The starting design was a 73-residue minibinder that lay with its fourth helix against a mostly helical patch of the hemerythrin HHE cation-binding domain protein from Leptospira. Every structure here is a model, and each verdict on binding comes from a calculation on the predicted interface, not from a measurement.

Target sequence: MQSEIYKRQNAGLKRLALELTRILRTESVEKRVSEVIDILASINAKFSEHIMTESNLILFEILPEIELRSTEFGFCERSSRNELKNQIRKYVTNWSLPSKILEKPESFVEDSNELVESLLLRLQKETDLLFPILGDPMLVSSEKI

Starting binder: MKLEPTPEEAELIAQLSPEQQAIVAEIEDEVQKLGGKDIKGYLEAAFAKHDVSNDFADTVHTILVGLIIRMRQ

Structure prediction before any mutation:
Amino acid sequence: MQSEIYKRQNAGLKRLALELTRILRTESVEKRVSEVIDILASINAKFSEHIMTESNLILFEILPEIELRSTEFGFCERSSRNELKNQIRKYVTNWSLPSKILEKPESFVEDSNELVESLLLRLQKETDLLFPILGDPMLVSSEKI
Amino acid sequence: MKLEPTPEEAELIAQLSPEQQAIVAEIEDEVQKLGGKDIKGYLEAAFAKHDVSNDFADTVHTILVGLIIRMRQ
Repeated sequence: MQSEIYKRQNAGLKRLALELTRILRTESVEKRVSEVIDILASINAKFSEHIMTESNLILFEILPEIELRSTEFGFCERSSRNELKNQIRKYVTNWSLPSKILEKPESFVEDSNELVESLLLRLQKETDLLFPILGDPMLVSSEKI
Repeated sequence: MKLEPTPEEAELIAQLSPEQQAIVAEIEDEVQKLGGKDIKGYLEAAFAKHDVSNDFADTVHTILVGLIIRMRQ
């Protein structure tokens, strides 16, 4: 089901972000630059896939069946979704070369921490706001009494 | 005579080719006629008809989410 796929994608992206953070905090990037590049590419590709899955859920499962509260409404509105997608693409493109990471490791770490913070915050908002309404289209039609 | 896109949506549309902008306009018009309901079959057919790329489909989905939300306000 699309909702199960969406939840797995969320968890996979969290794992990638935390693995990147672990490498940045505990090991020299120089020793693992190839692995770091692979993680960045994976985050970019998987986030693009994830946003498409989310849009499908919103368009075809949530909006047709569910009346949203203001907080869920604001999340389903696309602006932060597209902004983060562009942010990730620019970040991965900027750091796509091992030589640039090795030349400017402190800048890379700073940009990476910023990206991971934004990504994890977004993934947690998905967990808090969308997961409760996925798989039960009647849940959102009224507030719990 | 359509609900106006947000500035962010307008920027996304402006980045599209003229052909893609025409496709978006066609899809927006039909979604409005359908009242934002039961659009999955229509969208699947429209995406197949226009051989829509993954990035363009993502843009269309983003625009349509905003449109449908505004239609319900």

Along helix 4, the binder's L64, V65, I68 and I69 covered a nonpolar stretch of the target that included I58, L59, L63 and F73. Earlier in that helix, H61 hydrogen-bonded to the target's N56, while D55 and D58 formed salt bridges with the target's K85. At the far end, the binder's R72 reached the backbone of the target's L63. From helix 3, the binder's I39, K40 and L43 gathered around the target's F60.

Each variant was made from the running best and compared with it, beginning with this design.

## Variant 1: L64A

The binder mutation L64A was predicted to impair binding. Leucine in this helix 4 position had rested against the target's L59, and with alanine the model could not place the binder reliably. Shortening the side chain probably removed useful nonpolar surface, though no dependable contacts were available to confirm that. The starting design remained the running best.

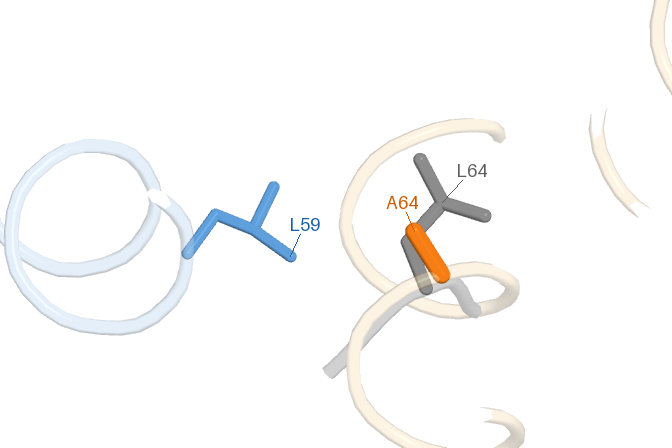
The binder's L64A beside the target's L59, with the old side chain in gray, the new one in orange and target residues in blue. Each close-up shows one of several predicted models, with close polar atoms joined by dashes; some don't hold up in repeat predictions, and the text doesn't count them.

## Variant 2: H61L and T62Y

Together, H61L and T62Y left predicted binding about the same. At binder position 61, leucine still touched the target's S55 and L59 but gave up histidine's contact with M52 and its hydrogen bond to N56. Next door, tyrosine traded threonine's contact with the target's R78 for contacts with S79 and R81, including a hydrogen bond to the S79 backbone. One change may have offset the other, or both may have mattered little. Neither was kept.

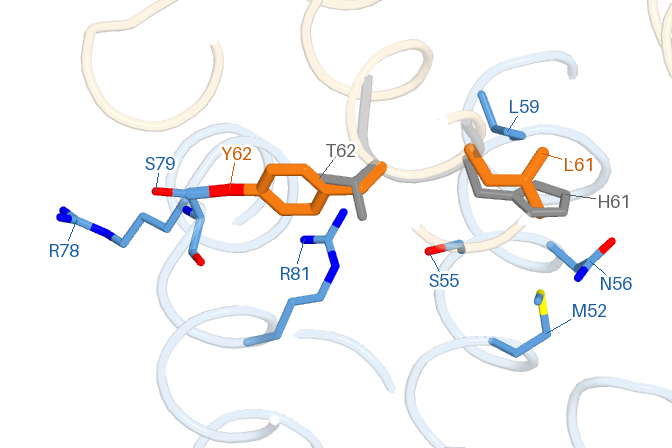
H61L and T62Y on the binder, with the target's M52, S55, N56, L59, R78, S79 and R81.

## Variant 3: H61K

H61K was predicted to improve binding. Lysine preserved the hydrogen bond to the target's N56 and the contact with L59, while dropping histidine's contacts with M52 and S55. A long, flexible chain with a polar tip may suit a spot where a leucine and an asparagine sit side by side, although the contacts alone did not explain the gain. This variant became the running best.

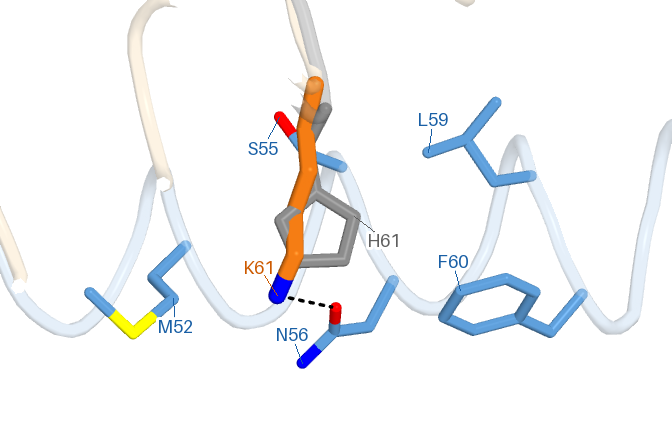
The binder's H61K among the target's M52, S55, N56, L59 and F60.

## Variant 4: T62D and R72K

Combining T62D with R72K gave a predicted gain. In the running best, the binder's T62 had only grazed the target's S55, S79, R81 and N82. Aspartate made a salt bridge with R81 and a hydrogen bond to N82, placing a negative charge beside a positive one.

At the end of helix 4, lysine did what arginine had done, lying against the target's L63 and hydrogen-bonding to its backbone. The new contacts made T62D the likelier contributor, but this variant could not separate the two. Both mutations were carried forward.

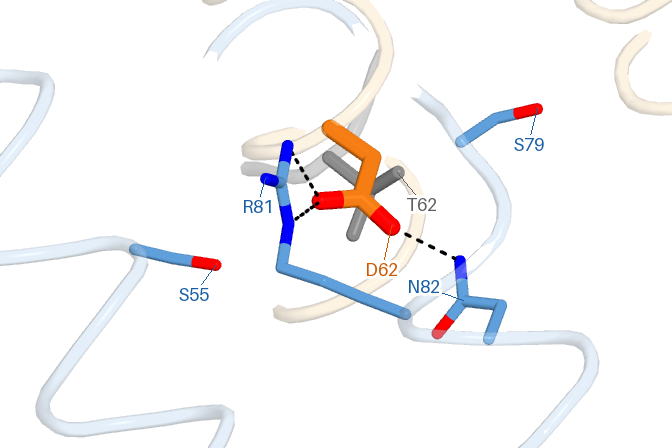
The binder's T62D, shown with the target's S55, S79, R81 and N82.

## Variant 5: V65I

V65I, in the middle of helix 4, was predicted to boost binding. Valine had sat against the target's I58 and L59, and isoleucine, one carbon larger, held those contacts while extending to S55. The binder's I39 also picked up the target's L59.

The gain came even though the binder's D55 and D58 lost their salt bridges to the target's K85, and the binder's K61 lost a contact with the target's S55. A snugger nonpolar fit apparently counted for more than those interactions. I65 joined the running best.

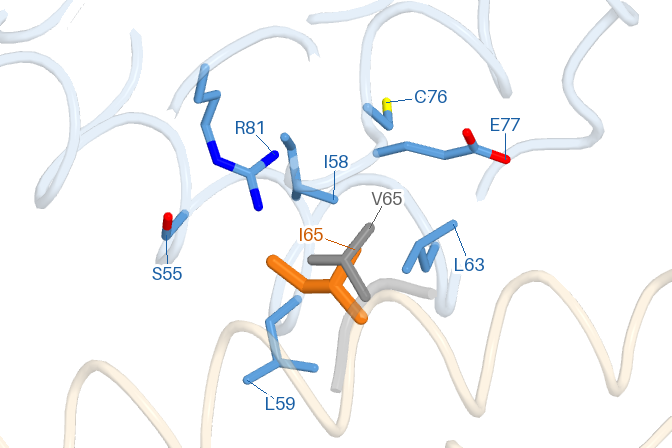
V65I on the binder, surrounded by the target's S55, I58, L59, L63, C76, E77 and R81.

## Variant 6: K40E

With K40E, predicted binding was essentially unchanged. Both lysine and glutamate in this helix 3 position leaned on the target's F60. The aromatic ring probably met the carbon stem that the two side chains have in common, which would explain why reversing the charge mattered so little. The running best kept K40.

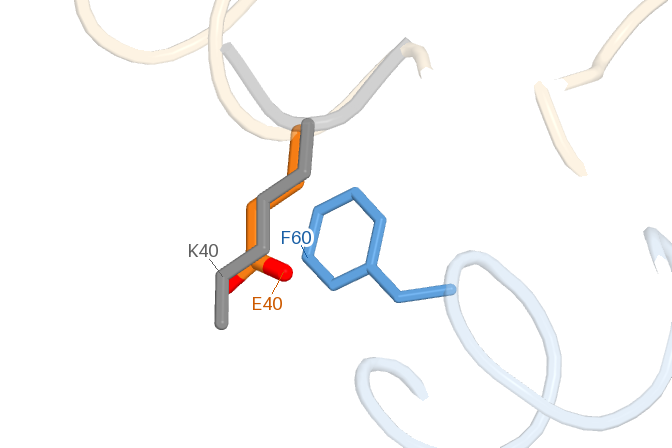
The binder's K40E next to the target's F60.

## Variant 7: L64M and I65F

The pair L64M and I65F brought a large predicted loss. Methionine at binder position 64 made fuller contact with the target's L59, which leucine had only brushed in the running best. Phenylalanine at 65 kept the target's I58 but left S55 and L59, reaching instead toward L63, F73, C76 and E77. The binder's K72 also lost contact with the target's F73.

The ring may have been too bulky for the space that isoleucine filled, though methionine could have shared the blame. Both mutations were discarded.

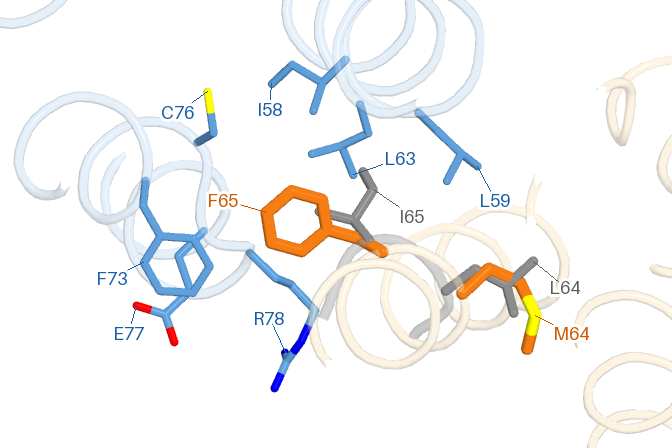
The binder's L64M and I65F, with the target's I58, L59, L63, F73, C76, E77 and R78.

## Variant 8: G66D and I68V

G66D and I68V together were predicted to improve binding. The binder's G66 had made no consistent contact with the target. Aspartate lay against the target's R78, formed a salt bridge with it and hydrogen-bonded to its backbone. Valine at binder position 68 retained isoleucine's contact with the target's L63. Elsewhere, the binder's D58 gained a contact with the target's M52, and the binder's K61 with the target's F60.

Pairing an acid with another target arginine was the most plausible source of the gain, although I68V may have contributed. Both mutations entered the running best.

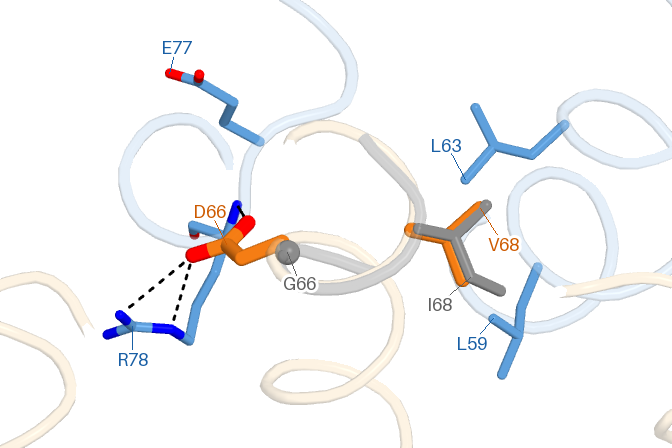
G66D and I68V on the binder, near the target's L59, L63, E77 and R78.

## Variant 9: K61L

K61L was predicted to diminish binding sharply. Lysine had hydrogen-bonded to the target's N56 and touched L59 and F60, whereas leucine met only S55. The effects spread along helix 4: the binder's D62, D66 and I69 lost, respectively, a hydrogen bond to the target's S55, a hydrogen bond to the R78 backbone and contact with F73. The binder's D58 regained its salt bridge with the target's K85, but that was not enough to compensate.

Leucine had been tolerated here in variant 2, where it replaced histidine and came with T62Y. The larger cost this time may reflect both lysine's advantage over histidine and the changed neighbors. K61 stayed.

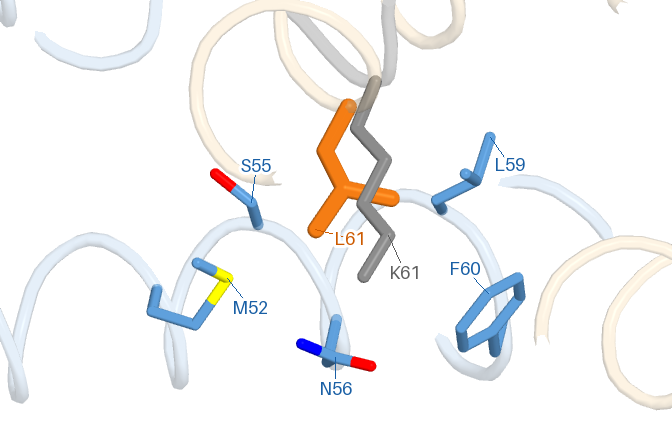
The binder's K61L, with the target's M52, S55, N56, L59 and F60.

## Variant 10: D62E

D62E made no appreciable difference to predicted binding. In the running best, the binder's D62 hydrogen-bonded to the target's S55, touched R78 and formed a salt bridge with R81, and glutamate reproduced all of this. The site seemed able to absorb an extra carbon while the acidic group remained, perhaps because arginine side chains are flexible. Aspartate was retained.

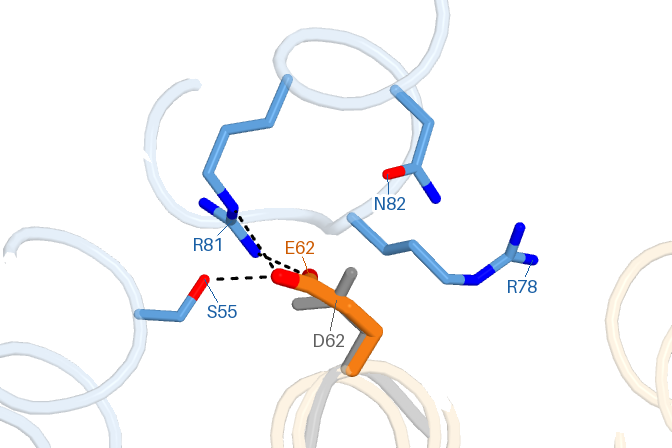
D62E on the binder, facing the target's S55, R78, R81 and N82.

## Variant 11: L64A

L64A, now made in the newer running best, again produced a predicted loss. This time the model showed alanine still touching the target's L59, as leucine had. A methyl group covers much less of a neighboring side chain than leucine does, so the contact probably survived in a weaker form. The binder kept L64.

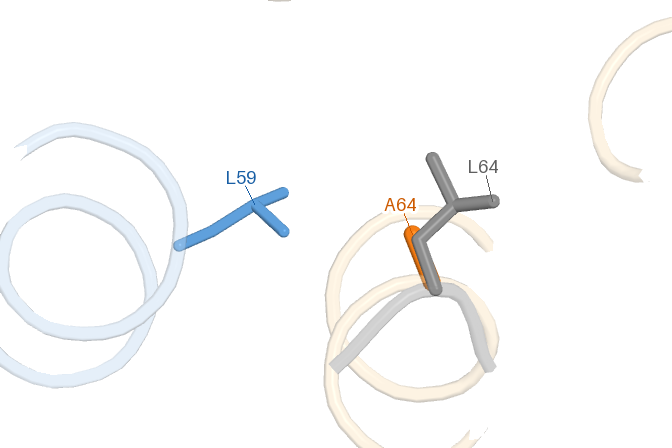
The binder's L64A against the target's L59.

## Variant 12: L12I and K72Q

L12I with K72Q was predicted to impair binding. In helix 1 of the binder, isoleucine touched the target's R78 just as leucine had. The contacts changed more at position 72, where glutamine kept the hydrogen bond to the target's L63 backbone, added one to the I66 backbone and touched E67, but no longer lay against L63 or F73. The binder's I69 exchanged the target's E77 for L68, and the binder's Q73 picked up the target's F73.

Losing lysine's nonpolar contacts or its charge may have outweighed the added hydrogen bond, but a cost from L12I could not be excluded. Neither mutation was adopted.

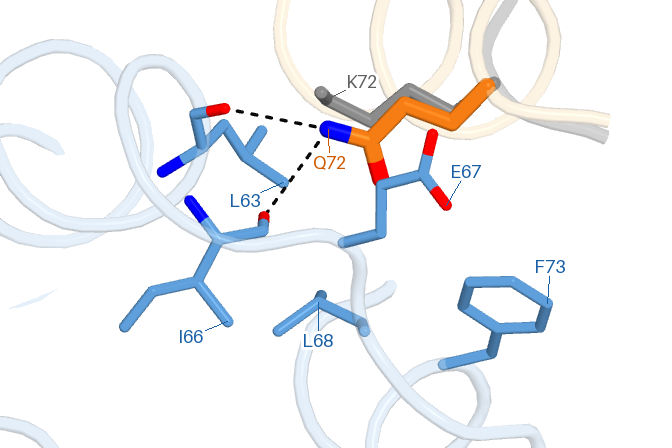
The binder's K72Q, with the target's L63, I66, E67, L68 and F73.

## Variant 13: I39L and D66G

A predicted loss followed from I39L and D66G. Leucine at binder position 39 maintained isoleucine's contacts with the target's L59 and F60, while glycine at 66 gave up all of aspartate's interactions with the target's R78. The binder's D58 and K61 lost their respective contacts with the target's M52 and F60, and the binder's E8 ended up near the target's E83, a like charge.

This largely undid the contact changes of variant 8, pointing toward D66G as the cause without isolating it. The running best was unchanged.

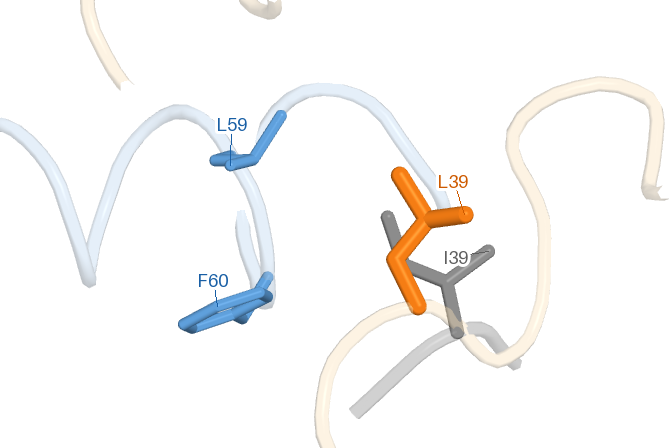
I39L on the binder, beside the target's L59 and F60.

## Variant 14: D62T

Reverting a single residue with D62T was predicted to impair binding severely. Threonine still touched the target's R78, but it offered R81 only a hydrogen bond in place of a salt bridge, and it lost the hydrogen bond to S55, which the binder's D58 took up. Farther along, the binder's D66 lost its bond to the target's R78 backbone, and the binder's I69 parted from the target's F73 and C76.

Since glutamate had served about as well as aspartate, negative charge was probably what this position supplied, perhaps helping to seat the rest of the helix. D62 stayed in place.

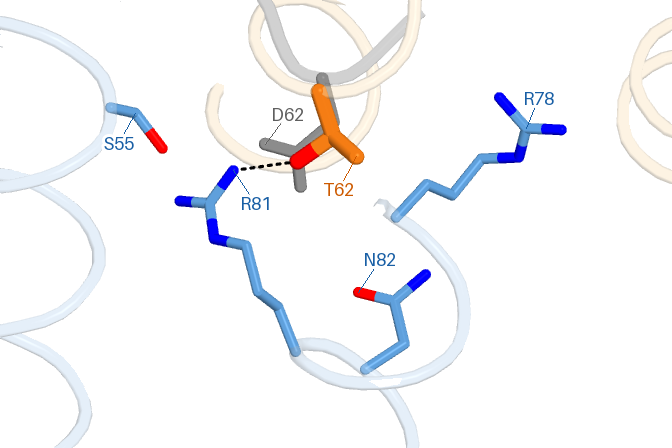
The binder's D62T, with the target's S55, R78, R81 and N82.

## Variant 15: I65A

I65A was predicted to diminish binding greatly. Isoleucine had nestled against the target's S55, I58 and L59, and with alanine no trustworthy arrangement of the complex emerged. Together with the gain from valine to isoleucine, this suggested that binder position 65 needed enough nonpolar bulk to fill its site. The mutation was dropped.

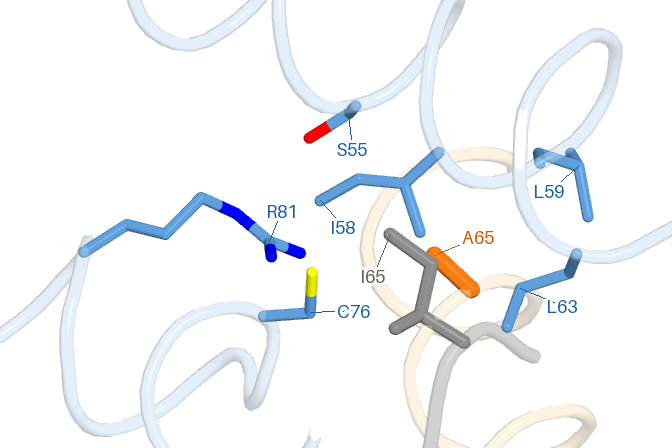
I65A on the binder, among the target's S55, I58, L59, L63, C76 and R81.

## Variant 16: I39V and D66A

I39V and D66A were jointly predicted to diminish binding. The shorter valine at binder position 39 held on to the target's F60 but no longer reached L59. Alanine at 66, like glycine, had no lasting contact with the target, leaving R78 without that acidic partner. The binder's D58 also lost the target's M52, and the binder's D62 lost its hydrogen bond to the target's S55.

Both variants that removed D66 fared worse, which fitted a useful role for its charge, but both also altered I39. Neither of these mutations was carried forward.

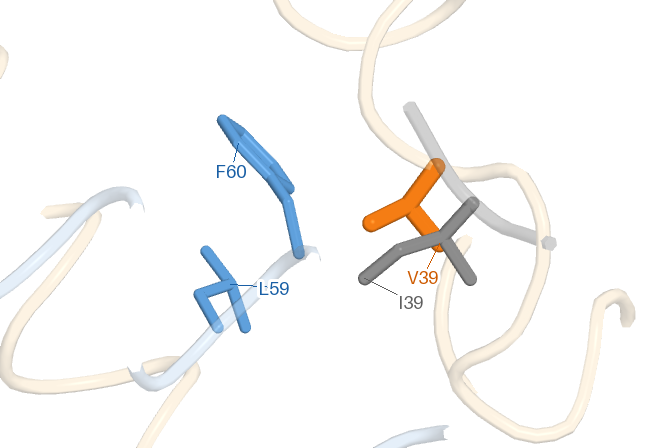
The binder's I39V, with the target's L59 and F60.

## Variant 17: I69R

For I69R, the predicted loss was large. Isoleucine had fitted among the target's L63, F73, C76 and E77, and of these arginine touched only F73. It made no salt bridge with E77, and the binder's D66 lost both its salt bridge and its backbone hydrogen bond to the target's R78. The binder's K61 shifted from the target's F60 to S55, while the binder's D58 paired again with the target's K85.

A long, charged side chain appeared poorly suited to this largely nonpolar site, even with a glutamate nearby. I69 remained.

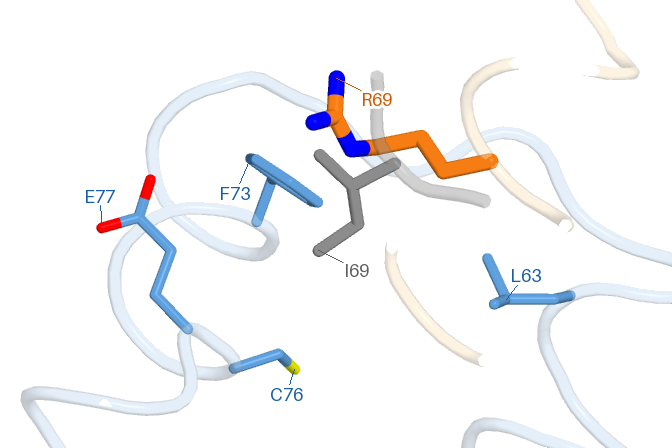
I69R on the binder, facing the target's L63, F73, C76 and E77.

## Variant 18: L64F

L64F was predicted to impair binding heavily. Although larger than leucine, phenylalanine only skimmed the target's L59. The binder's I39 lost contact with the target's F60, while the binder's K61 gained a contact with the target's N56. The rigid ring may have disturbed how helices 3 and 4 met the target together. With alanine also unfavorable, binder position 64 seemed to prefer a medium-sized nonpolar residue, and leucine was kept.

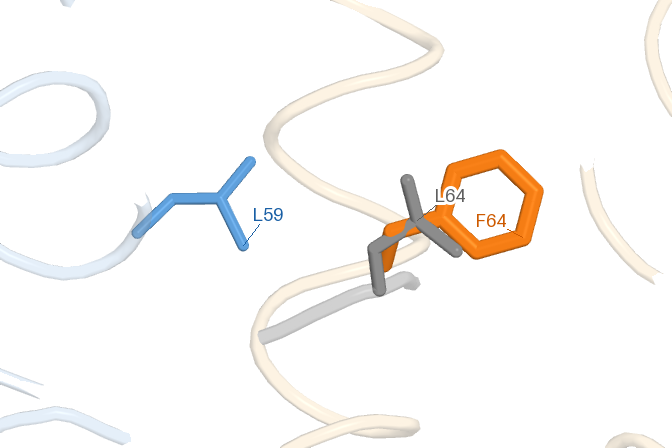
The binder's L64F near the target's L59.

## Variant 19: I69F

I69F led to a steep predicted loss. Phenylalanine kept isoleucine's contacts with the target's L63, F73, C76 and E77, and even added L68. However, the binder's D66 lost its hydrogen bond to the target's R78 backbone, and the binder's K72 lost the target's F73.

Touching more of the target did not mean fitting it better. As with arginine, the larger side chain may have pushed neighboring residues out of position. The mutation was not kept.

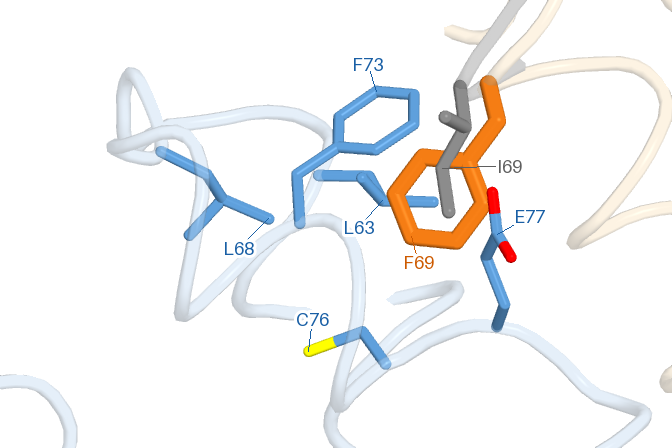
I69F on the binder, with the target's L63, L68, F73, C76 and E77.

## The final design

The best design overall was variant 8, which carried H61K, T62D, V65I, G66D, I68V and R72K, all in helix 4. It was predicted to bind far better than the starting design, and its interface was modelled with confidence.

Final binder: MKLEPTPEEAELIAQLSPEQQAIVAEIEDEVQKLGGKDIKGYLEAAFAKHDVSNDFADTVKDILIDLVIRMKQ

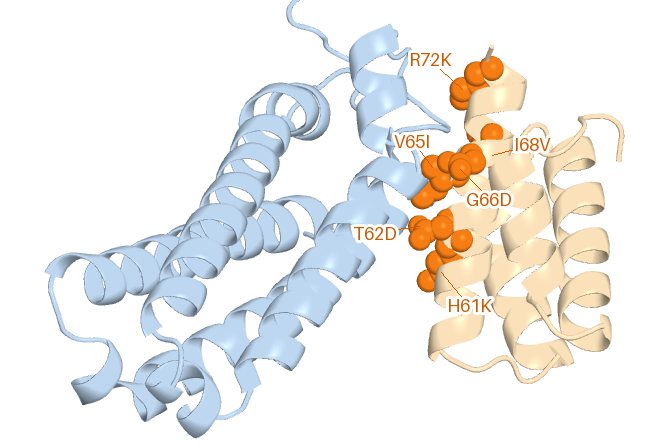
The whole final complex, with the target in pale blue, the binder in pale orange and the side chains that differ from the start as orange spheres.

## What this target wants

The predictions favored a closely fitted aliphatic core, with the binder's L64, I65 and I69 against the target's I58, L59, L63, F73 and C76. Size mattered in both directions. Alanine at 64 or 65 and phenylalanine at 64 or 69 were predicted losses, as were arginine at 69 and the variant containing phenylalanine at 65.

Beside that core, the models favored acids facing the target's arginines. The clearest case was binder position 62, where aspartate or glutamate paired with the target's R81. Aspartate at binder position 66 paired with the target's R78, though its support came only from double mutations. In the final model, the binder's E8 and L12 also met that arginine.

Lysine was preferred at binder position 61, bridging the target's polar N56 and nonpolar L59 and F60. At binder position 72, both lysine and arginine lay against the target's L63 and bonded to its backbone. The binder's I39, K40 and L43 covered the target's F60, with either charge tolerated at 40, and salt bridges to the target's K85 appeared dispensable.

The predictions therefore favored keeping medium-sized aliphatic residues in the core, lysine at 61 and acids at 62 and probably 66, while avoiding cavities, aromatic rings and charges in the middle of the nonpolar face.